Shaping a nanobody against an AIG2-like protein from Myxococcia

Our target is a gamma-glutamylcyclotransferase AIG2-like domain-containing protein from Myxococcia.

Its sequence is: MKRALDWIALYGSLMRGLGGMNSLGISDRMRYVGPCICAGELFDLGGYPGLRLGEARVVGELYAILDPQVLEILDEFEGFDPERPRESLYLRERTDLIDPPQMRAWVYRYNHVPDARARIGSGDWRAHLHSRSGT

The binder starts as this 121-residue nanobody: QVQLVESGGGLVQAGGSLRLSCAASGFTSRRAIFWWYRQAPGKEREWVAAISLKSGRTWYADSVKGRFTISRDNAKNTVYLQMNSLKPEDTAVYYCNVFVFSGHRITGSYWGQGTQVTVSA

Backbone model:
Amino acid sequence: MKRALDWIALYGSLMRGLGGMNSLGISDRMRYVGPCICAGELFDLGGYPGLRLGEARVVGELYAILDPQVLEILDEFEGFDPERPRESLYLRERTDLIDPPQMRAWVYRYNHVPDARARIGSGDWRAHLHSRSGT
Amino acid sequence: QVQLVESGGGLVQAGGSLRLSCAASGFTSRRAIFWWYRQAPGKEREWVAAISLKSGRTWYADSVKGRFTISRDNAKNTVYLQMNSLKPEDTAVYYCNVFVFSGHRITGSYWGQGTQVTVSA
Repeated sequence: MKRALDWIALYGSLMRGLGGMNSLGISDRMRYVGPCICAGELFDLGGYPGLRLGEARVVGELYAILDPQVLEILDEFEGFDPERPRESLYLRERTDLIDPPQMRAWVYRYNHVPDARARIGSGDWRAHLHSRSGT
Repeated sequence: QVQLVESGGGLVQAGGSLRLSCAASGFTSRRAIFWWYRQAPGKEREWVAAISLKSGRTWYADSVKGRFTISRDNAKNTVYLQMNSLKPEDTAVYYCNVFVFSGHRITGSYWGQGTQVTVSA
């Protein structure tokens, strides 16, 4: 069994059942570990989410990274360029998870100031999508 | 409607070469990643190579590194897979896939019909 090279918390379209991870071709190079809670605030950026680091709770999924190319592919999808961080749409940063405790993971945080009215109070992208499609 | 059409497959002796083409139409996003996948009989589909439309960065499965090269021609809206030093284990149906996104909104993932590559001993 492959050992994890690193850990990442996903809170948006790449979570299980939303189709993004399979469509992006990385599902067999990552291993689902379980649910997680990131410290921050979640925003609806027009059909996709963005996280800003902070004190509130954001619902996510924790994954083990089994292949270093996964982070490069995710960087391309998220618009993170380590050579041009100021021009990046998201930044990839390590963060301490609220849950599981004492777990550090990569997270993509939104690199711009979102409209405060776009805040998702629940911090839960999956639930947010469900409530919009249900009404 | 996004459409992908693969071509270039065929029968080749081990050690030979083939070039696959994937002609794409029907999307306007410059944010896309093209993938080549393959599926041999009785096996799961596996990715082989990928290229970002925007950056031109490329990625390869370990089994094909040094032998296969993915490339793009933006003027023809076409992605290529140059396959050199072919081995019988490269025998599979090869599929082109494009993953398209806009402002980090996933807009779709689209597949071609596939093209057969057969490598004889």

Numbering runs sequentially along each chain and follows no antibody scheme. The site on the target includes an acidic helical stretch bearing Glu72, Glu76, Phe77 and Glu78, another carrying Ser23 and Leu24, and a loop holding Tyr48. The nanobody meets it mostly through its three binding loops, CDR1, CDR2 and CDR3.

All structures and binding effects here are computed, not measured. Each mutant is built on, and compared with, the best design so far, which we call the template.

Does changing His104 to Gln in CDR3 leave binding intact? Yes, and predicted binding improves. The histidine rests against the target's Tyr48, Phe77, Glu78 and Tyr90. Glutamine keeps those neighbours and adds hydrogen bonds to Glu78 and, through its own backbone, to the target's Ser13. Its flexible amide probably suits this partly polar recess better than a rigid ring. This mutant becomes the template.

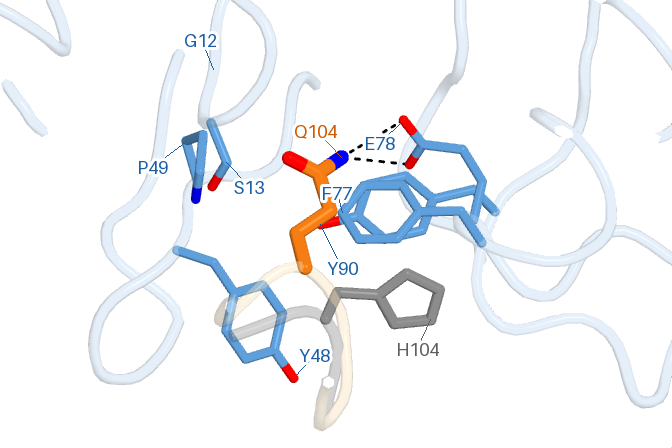
His104 to Gln, with the old side chain gray, the new one orange, and target residues including Ser13, Tyr48 and Glu78 blue. Dashes in these pictures mark polar contacts in a single prediction; the text follows the consensus of the predictions, so the two can differ.

What happens to predicted affinity when we change Ser55 to Tyr in CDR2? It holds steady, and the template stays. Serine's hydrogen bond to the target's Glu76 gives way to a ring that only grazes Glu76 and Asp81. Meanwhile the binder's Arg57 moves its salt bridge from the target's Glu72 to Asp81, so the surface seems able to rearrange at little cost.

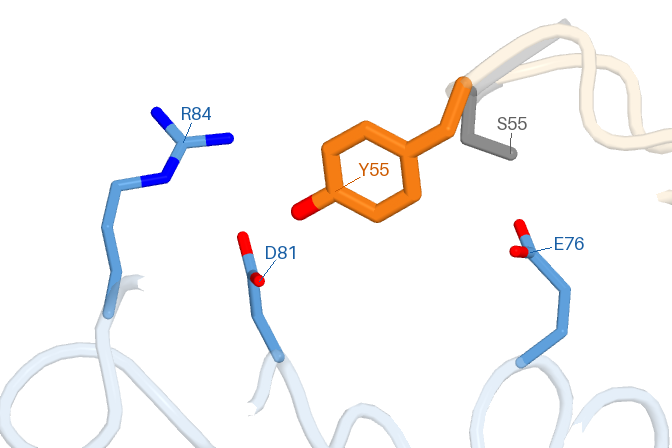
Ser55 to Tyr, beside the target's Glu76, Asp81 and Arg84.

Would you expect Phe101 to Val in CDR3 to improve, impair or maintain binding? It likely impairs it severely. Both side chains lie against the target's Phe77, so the contact partner alone doesn't explain the loss. Perhaps a small branched group cannot replace the broad face of an aromatic ring.

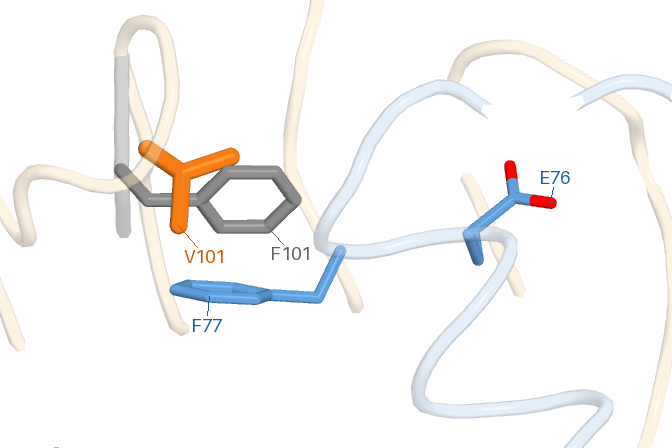
Phe101 to Val, with the target's Glu76 and Phe77.

How would Phe101 to Glu with Arg105 to Lys, both in CDR3, change the interaction? They are predicted to weaken it greatly. In the template, Phe101 meets the target's Phe77, and Arg105 hydrogen bonds to the target's backbone at Gly46. The mutant cannot be placed reliably, so its contacts are unknown. Putting a carboxylate near an acidic helix is a plausible cause, though the two substitutions are not separated.

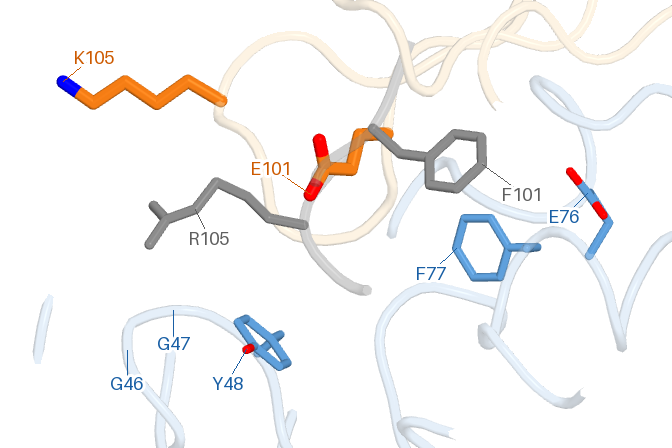
Phe101 to Glu and Arg105 to Lys, with the target's Gly46, Tyr48, Glu76 and Phe77.

Would you keep or drop a mutant with Ser52 to Lys in CDR2 and Gln104 to Ile in CDR3? Drop it; predicted binding suffers badly. Ser52 hydrogen bonds to the target's Glu76, and Gln104 to its Ser13 and Glu78, whereas the mutant has no trustworthy bound structure. Lysine may be too long for the space, and isoleucine's side chain cannot hydrogen bond. Either could be responsible.

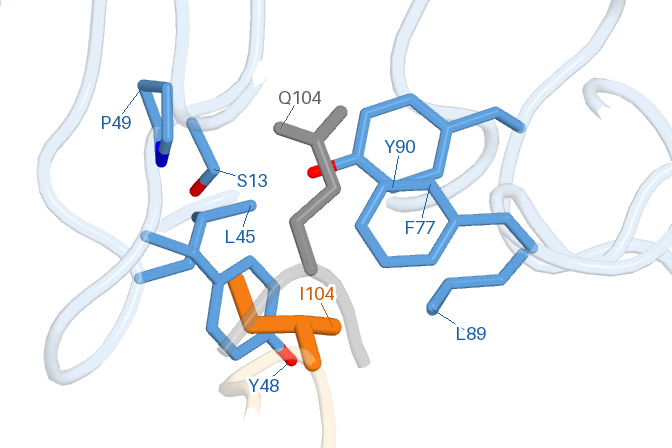
Gln104 to Ile, overlaid on the template's pose among the target's Ser13, Tyr48, Phe77 and Tyr90.

Is binding intact after Ser102 to Phe and Arg105 to Thr in CDR3? No, predicted binding is impaired. Phenylalanine settles against the target's Tyr48, which serine only brushed, and threonine hydrogen bonds to the target's backbone at Gly47 instead of Gly46. The binder's Gln104 loses Tyr48 while gaining the target's Tyr11 and Pro49. The loop seems to shift, and its new contacts may not repay that disturbance.

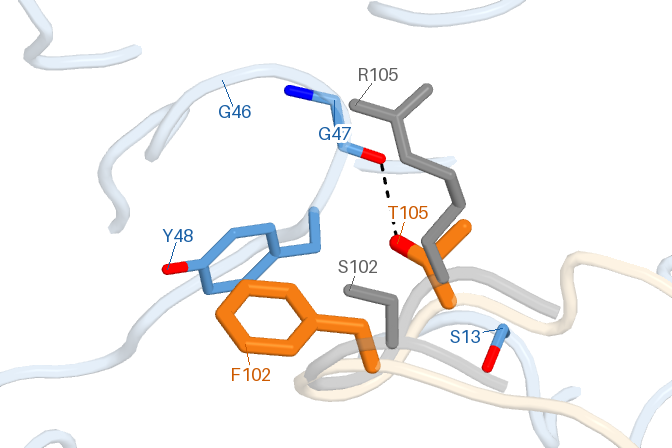
Ser102 to Phe and Arg105 to Thr, near the target's Ser13, Gly46, Gly47 and Tyr48.

How does predicted affinity respond to Phe99 to Tyr in CDR3? It falls sharply. Phenylalanine touches the target's Ser23, Leu24 and Phe77, while tyrosine keeps the first two and loses Phe77. The added hydroxyl probably fits poorly in this largely nonpolar spot. The binder's Arg57 gains packing against the target's Glu72, but that brings no rescue.

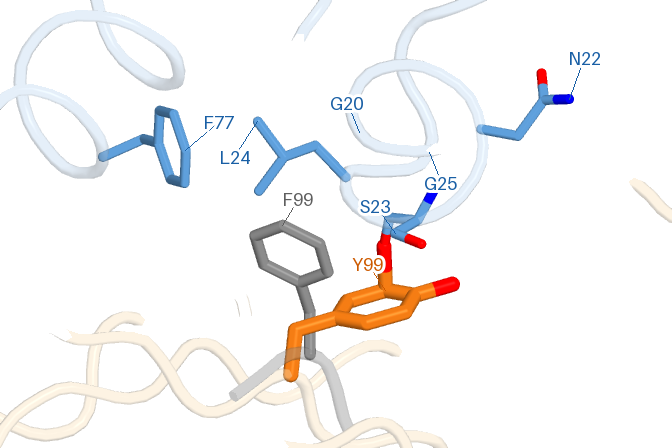
Phe99 to Tyr, with the target's Ser23, Leu24 and Phe77.

Is Arg57 to Asp in CDR2 likely to improve, impair or maintain binding? It likely impairs it greatly. Arginine forms a salt bridge with the target's Glu72, and with aspartate no dependable binding arrangement emerges. Repulsion from the acidic helix is a reasonable inference.

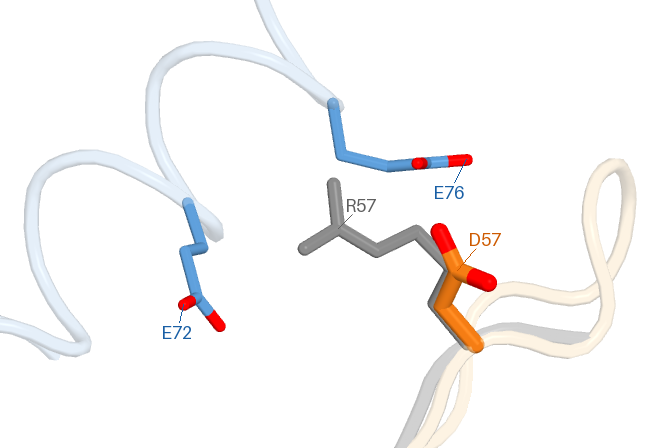
Arg57 to Asp, overlaid on the template's pose beside the target's Glu72 and Glu76.

What would Phe99 to Val with Ser102 to Glu, both in CDR3, do to the interaction? They are predicted to strengthen it. Valine only skims the target's Ser23 and Leu24 and no longer reaches Phe77, while glutamate, like serine, hardly meets the target's Tyr48. The binder's Ile106 now leans on the target's Leu24, and its Trp35 loses the target's Gly25. A smaller residue at 99 may let the loop settle differently, but we cannot credit either substitution alone. Both enter the template.

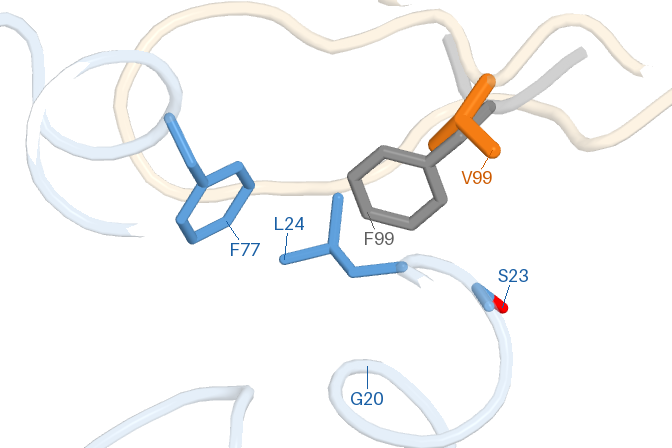
Phe99 to Val, with the target's Gly20, Ser23, Leu24 and Phe77.

Do we keep or drop Trp35 to Ala in CDR1 with Ser52 to Ala in CDR2? Keep them; predicted binding improves, and this is our new template. Ala35 gives up tryptophan's contacts with the target's Leu24 and Ile73, and Ala52 stays against the target's Glu76 without the hydrogen bond. The binder's Val99 and Arg105 gain packing with the target's Ser23 and Gly47, respectively. Its Ile106 leaves Leu24, and its Trp47 loses a hydrogen bond to the target's Gly25 backbone. These contacts don't readily explain the gain, though relief of crowding is possible.

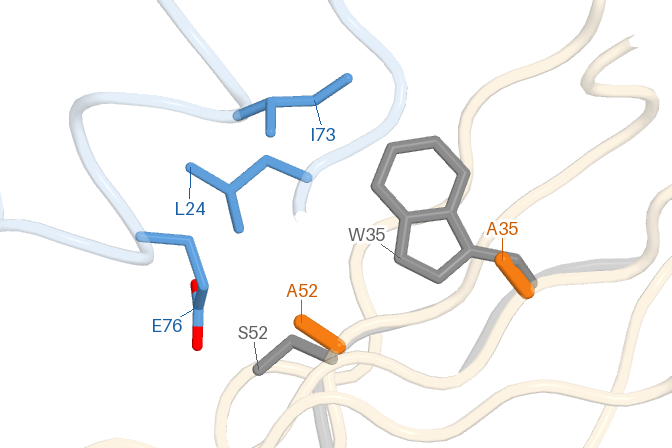
Trp35 to Ala and Ser52 to Ala, facing the target's Leu24, Ile73 and Glu76.

Do Phe34 to Val in CDR1 and Lys54 to Arg in CDR2 leave binding intact? Yes, predicted binding is essentially untouched, and the template stays. Neither residue at 34 has a lasting contact with the target, and either basic side chain at 54 merely grazes its Glu76.

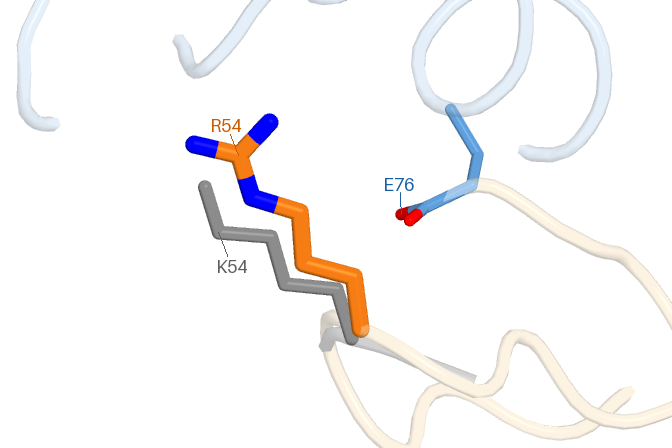
Lys54 to Arg, near the target's Glu76.

What change in predicted affinity follows Arg57 to Ala in CDR2? It holds steady, so the template is unchanged. Alanine loses both the packing and the salt bridge with the target's Glu72. That pairing appears dispensable here, which suggests that aspartate's trouble was its negative charge, although it was tried on an earlier template.

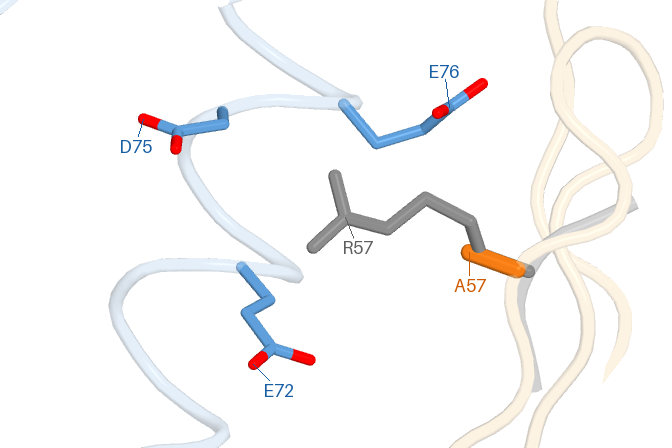
Arg57 to Ala, with the target's Glu72, Asp75 and Glu76.

Should Asn97 to Leu with Arg105 to Tyr, both in CDR3, improve, impair or maintain binding? They likely impair it severely. Position 97 has only a glancing contact with the target's Ser23 either way. Arginine lies against the target's Gly47 and Tyr48, whereas tyrosine just brushes these and Phe77. Looser packing could matter, as could an effect of leucine on the loop's shape.

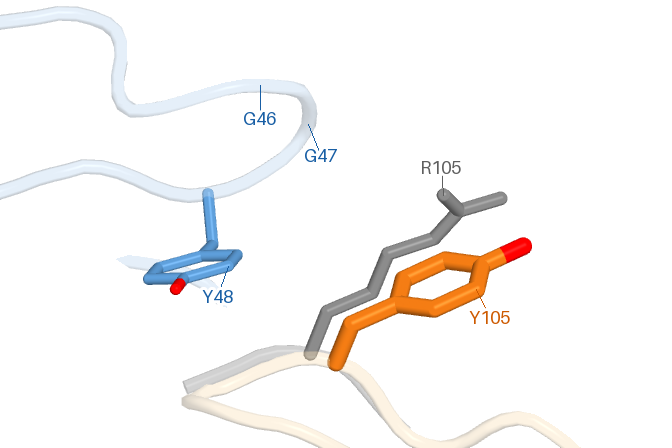
Arg105 to Tyr, beside the target's Gly46, Gly47 and Tyr48.

How would Thr58 to Asn in CDR2 alter the interaction? It likely wouldn't, and the template stands. Threonine scarcely reaches the target's Gln69 and asparagine makes no persistent contact, so there seems little to lose.

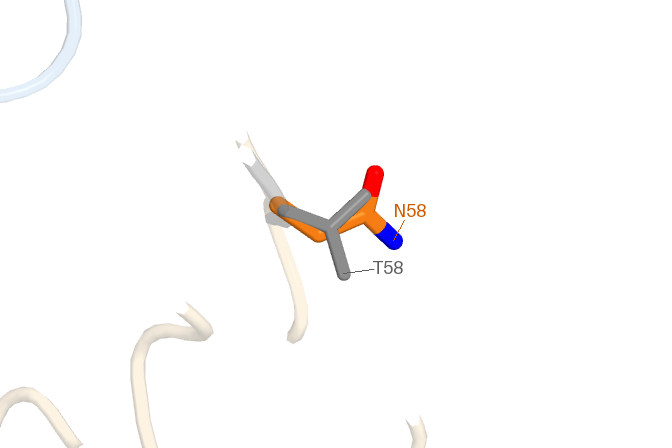
Thr58 to Asn, with no target residue close enough to draw.

Would you keep or drop Thr58 to Gln in CDR2 with Arg105 to Asn in CDR3? Either way; predicted binding hardly shifts, and we retain the template. Position 58 still only skims the target's Gln69. Asn105 loses the target's Gly47 but stays against Tyr48, so a positive charge appears unnecessary there.

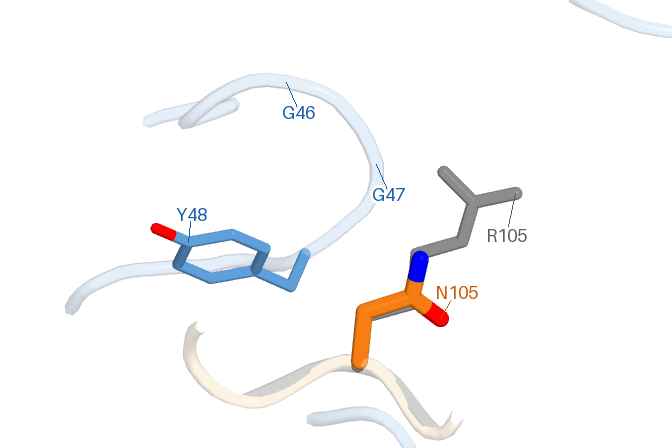
Arg105 to Asn, beside the target's Gly46, Gly47 and Tyr48.

Does Arg57 to Ser in CDR2 leave binding intact? Yes, predicted binding is about the same, and the template stays. Serine gives up the salt bridge to the target's Glu72 and finds no stable partner. As with alanine, a small neutral residue seems acceptable.

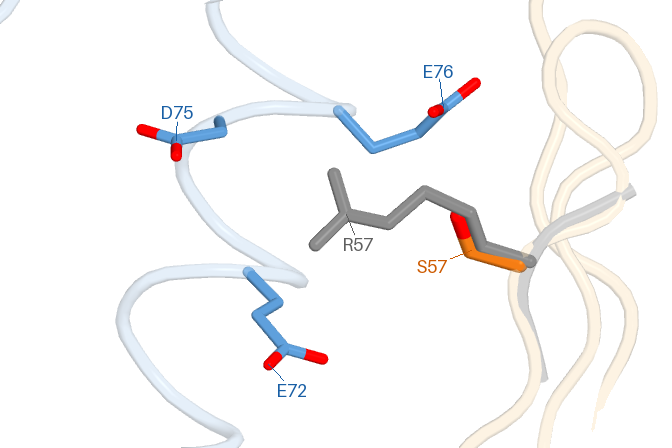
Arg57 to Ser, with the target's Glu72, Asp75 and Glu76.

The best design overall carries Trp35 to Ala, Ser52 to Ala, Phe99 to Val, Ser102 to Glu and His104 to Gln. Its interface is modelled with confidence, and its predicted binding is far better than the starting design's.

Its sequence is: QVQLVESGGGLVQAGGSLRLSCAASGFTSRRAIFAWYRQAPGKEREWVAAIALKSGRTWYADSVKGRFTISRDNAKNTVYLQMNSLKPEDTAVYYCNVVVFEGQRITGSYWGQGTQVTVSA

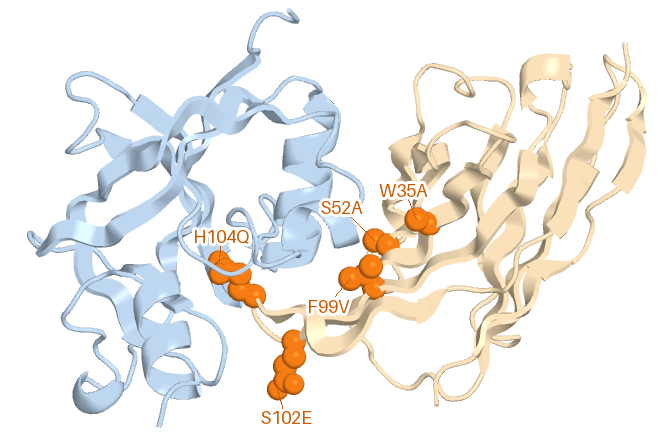
The final complex, with the target pale blue, the binder pale orange, and side chains that differ from the start as orange spheres.

So what does this target want from a binder? The predictions favor an aromatic ring at 101 against the target's Phe77, and glutamine at 104, hydrogen bonding to the target's Ser13 and Glu78. The binder's Trp59 lies along the acidic helix, supported by Arg31, Ile33, Trp47, Tyr60 and Ile106 across the interface, though none of these is tested by substitution.

The predictions also favor smaller side chains at binder positions 35, 52 and 99, with the caution that each arrives as half of a pair. Arginine or asparagine serves at 105, where both rest against the target's Tyr48, and positions 34, 54, 55 and 58 tolerate the changes tried. Position 57 can be basic or small and neutral. The clearest things to avoid are a negative charge at 57, tyrosine at 99, and loss of the ring at 101.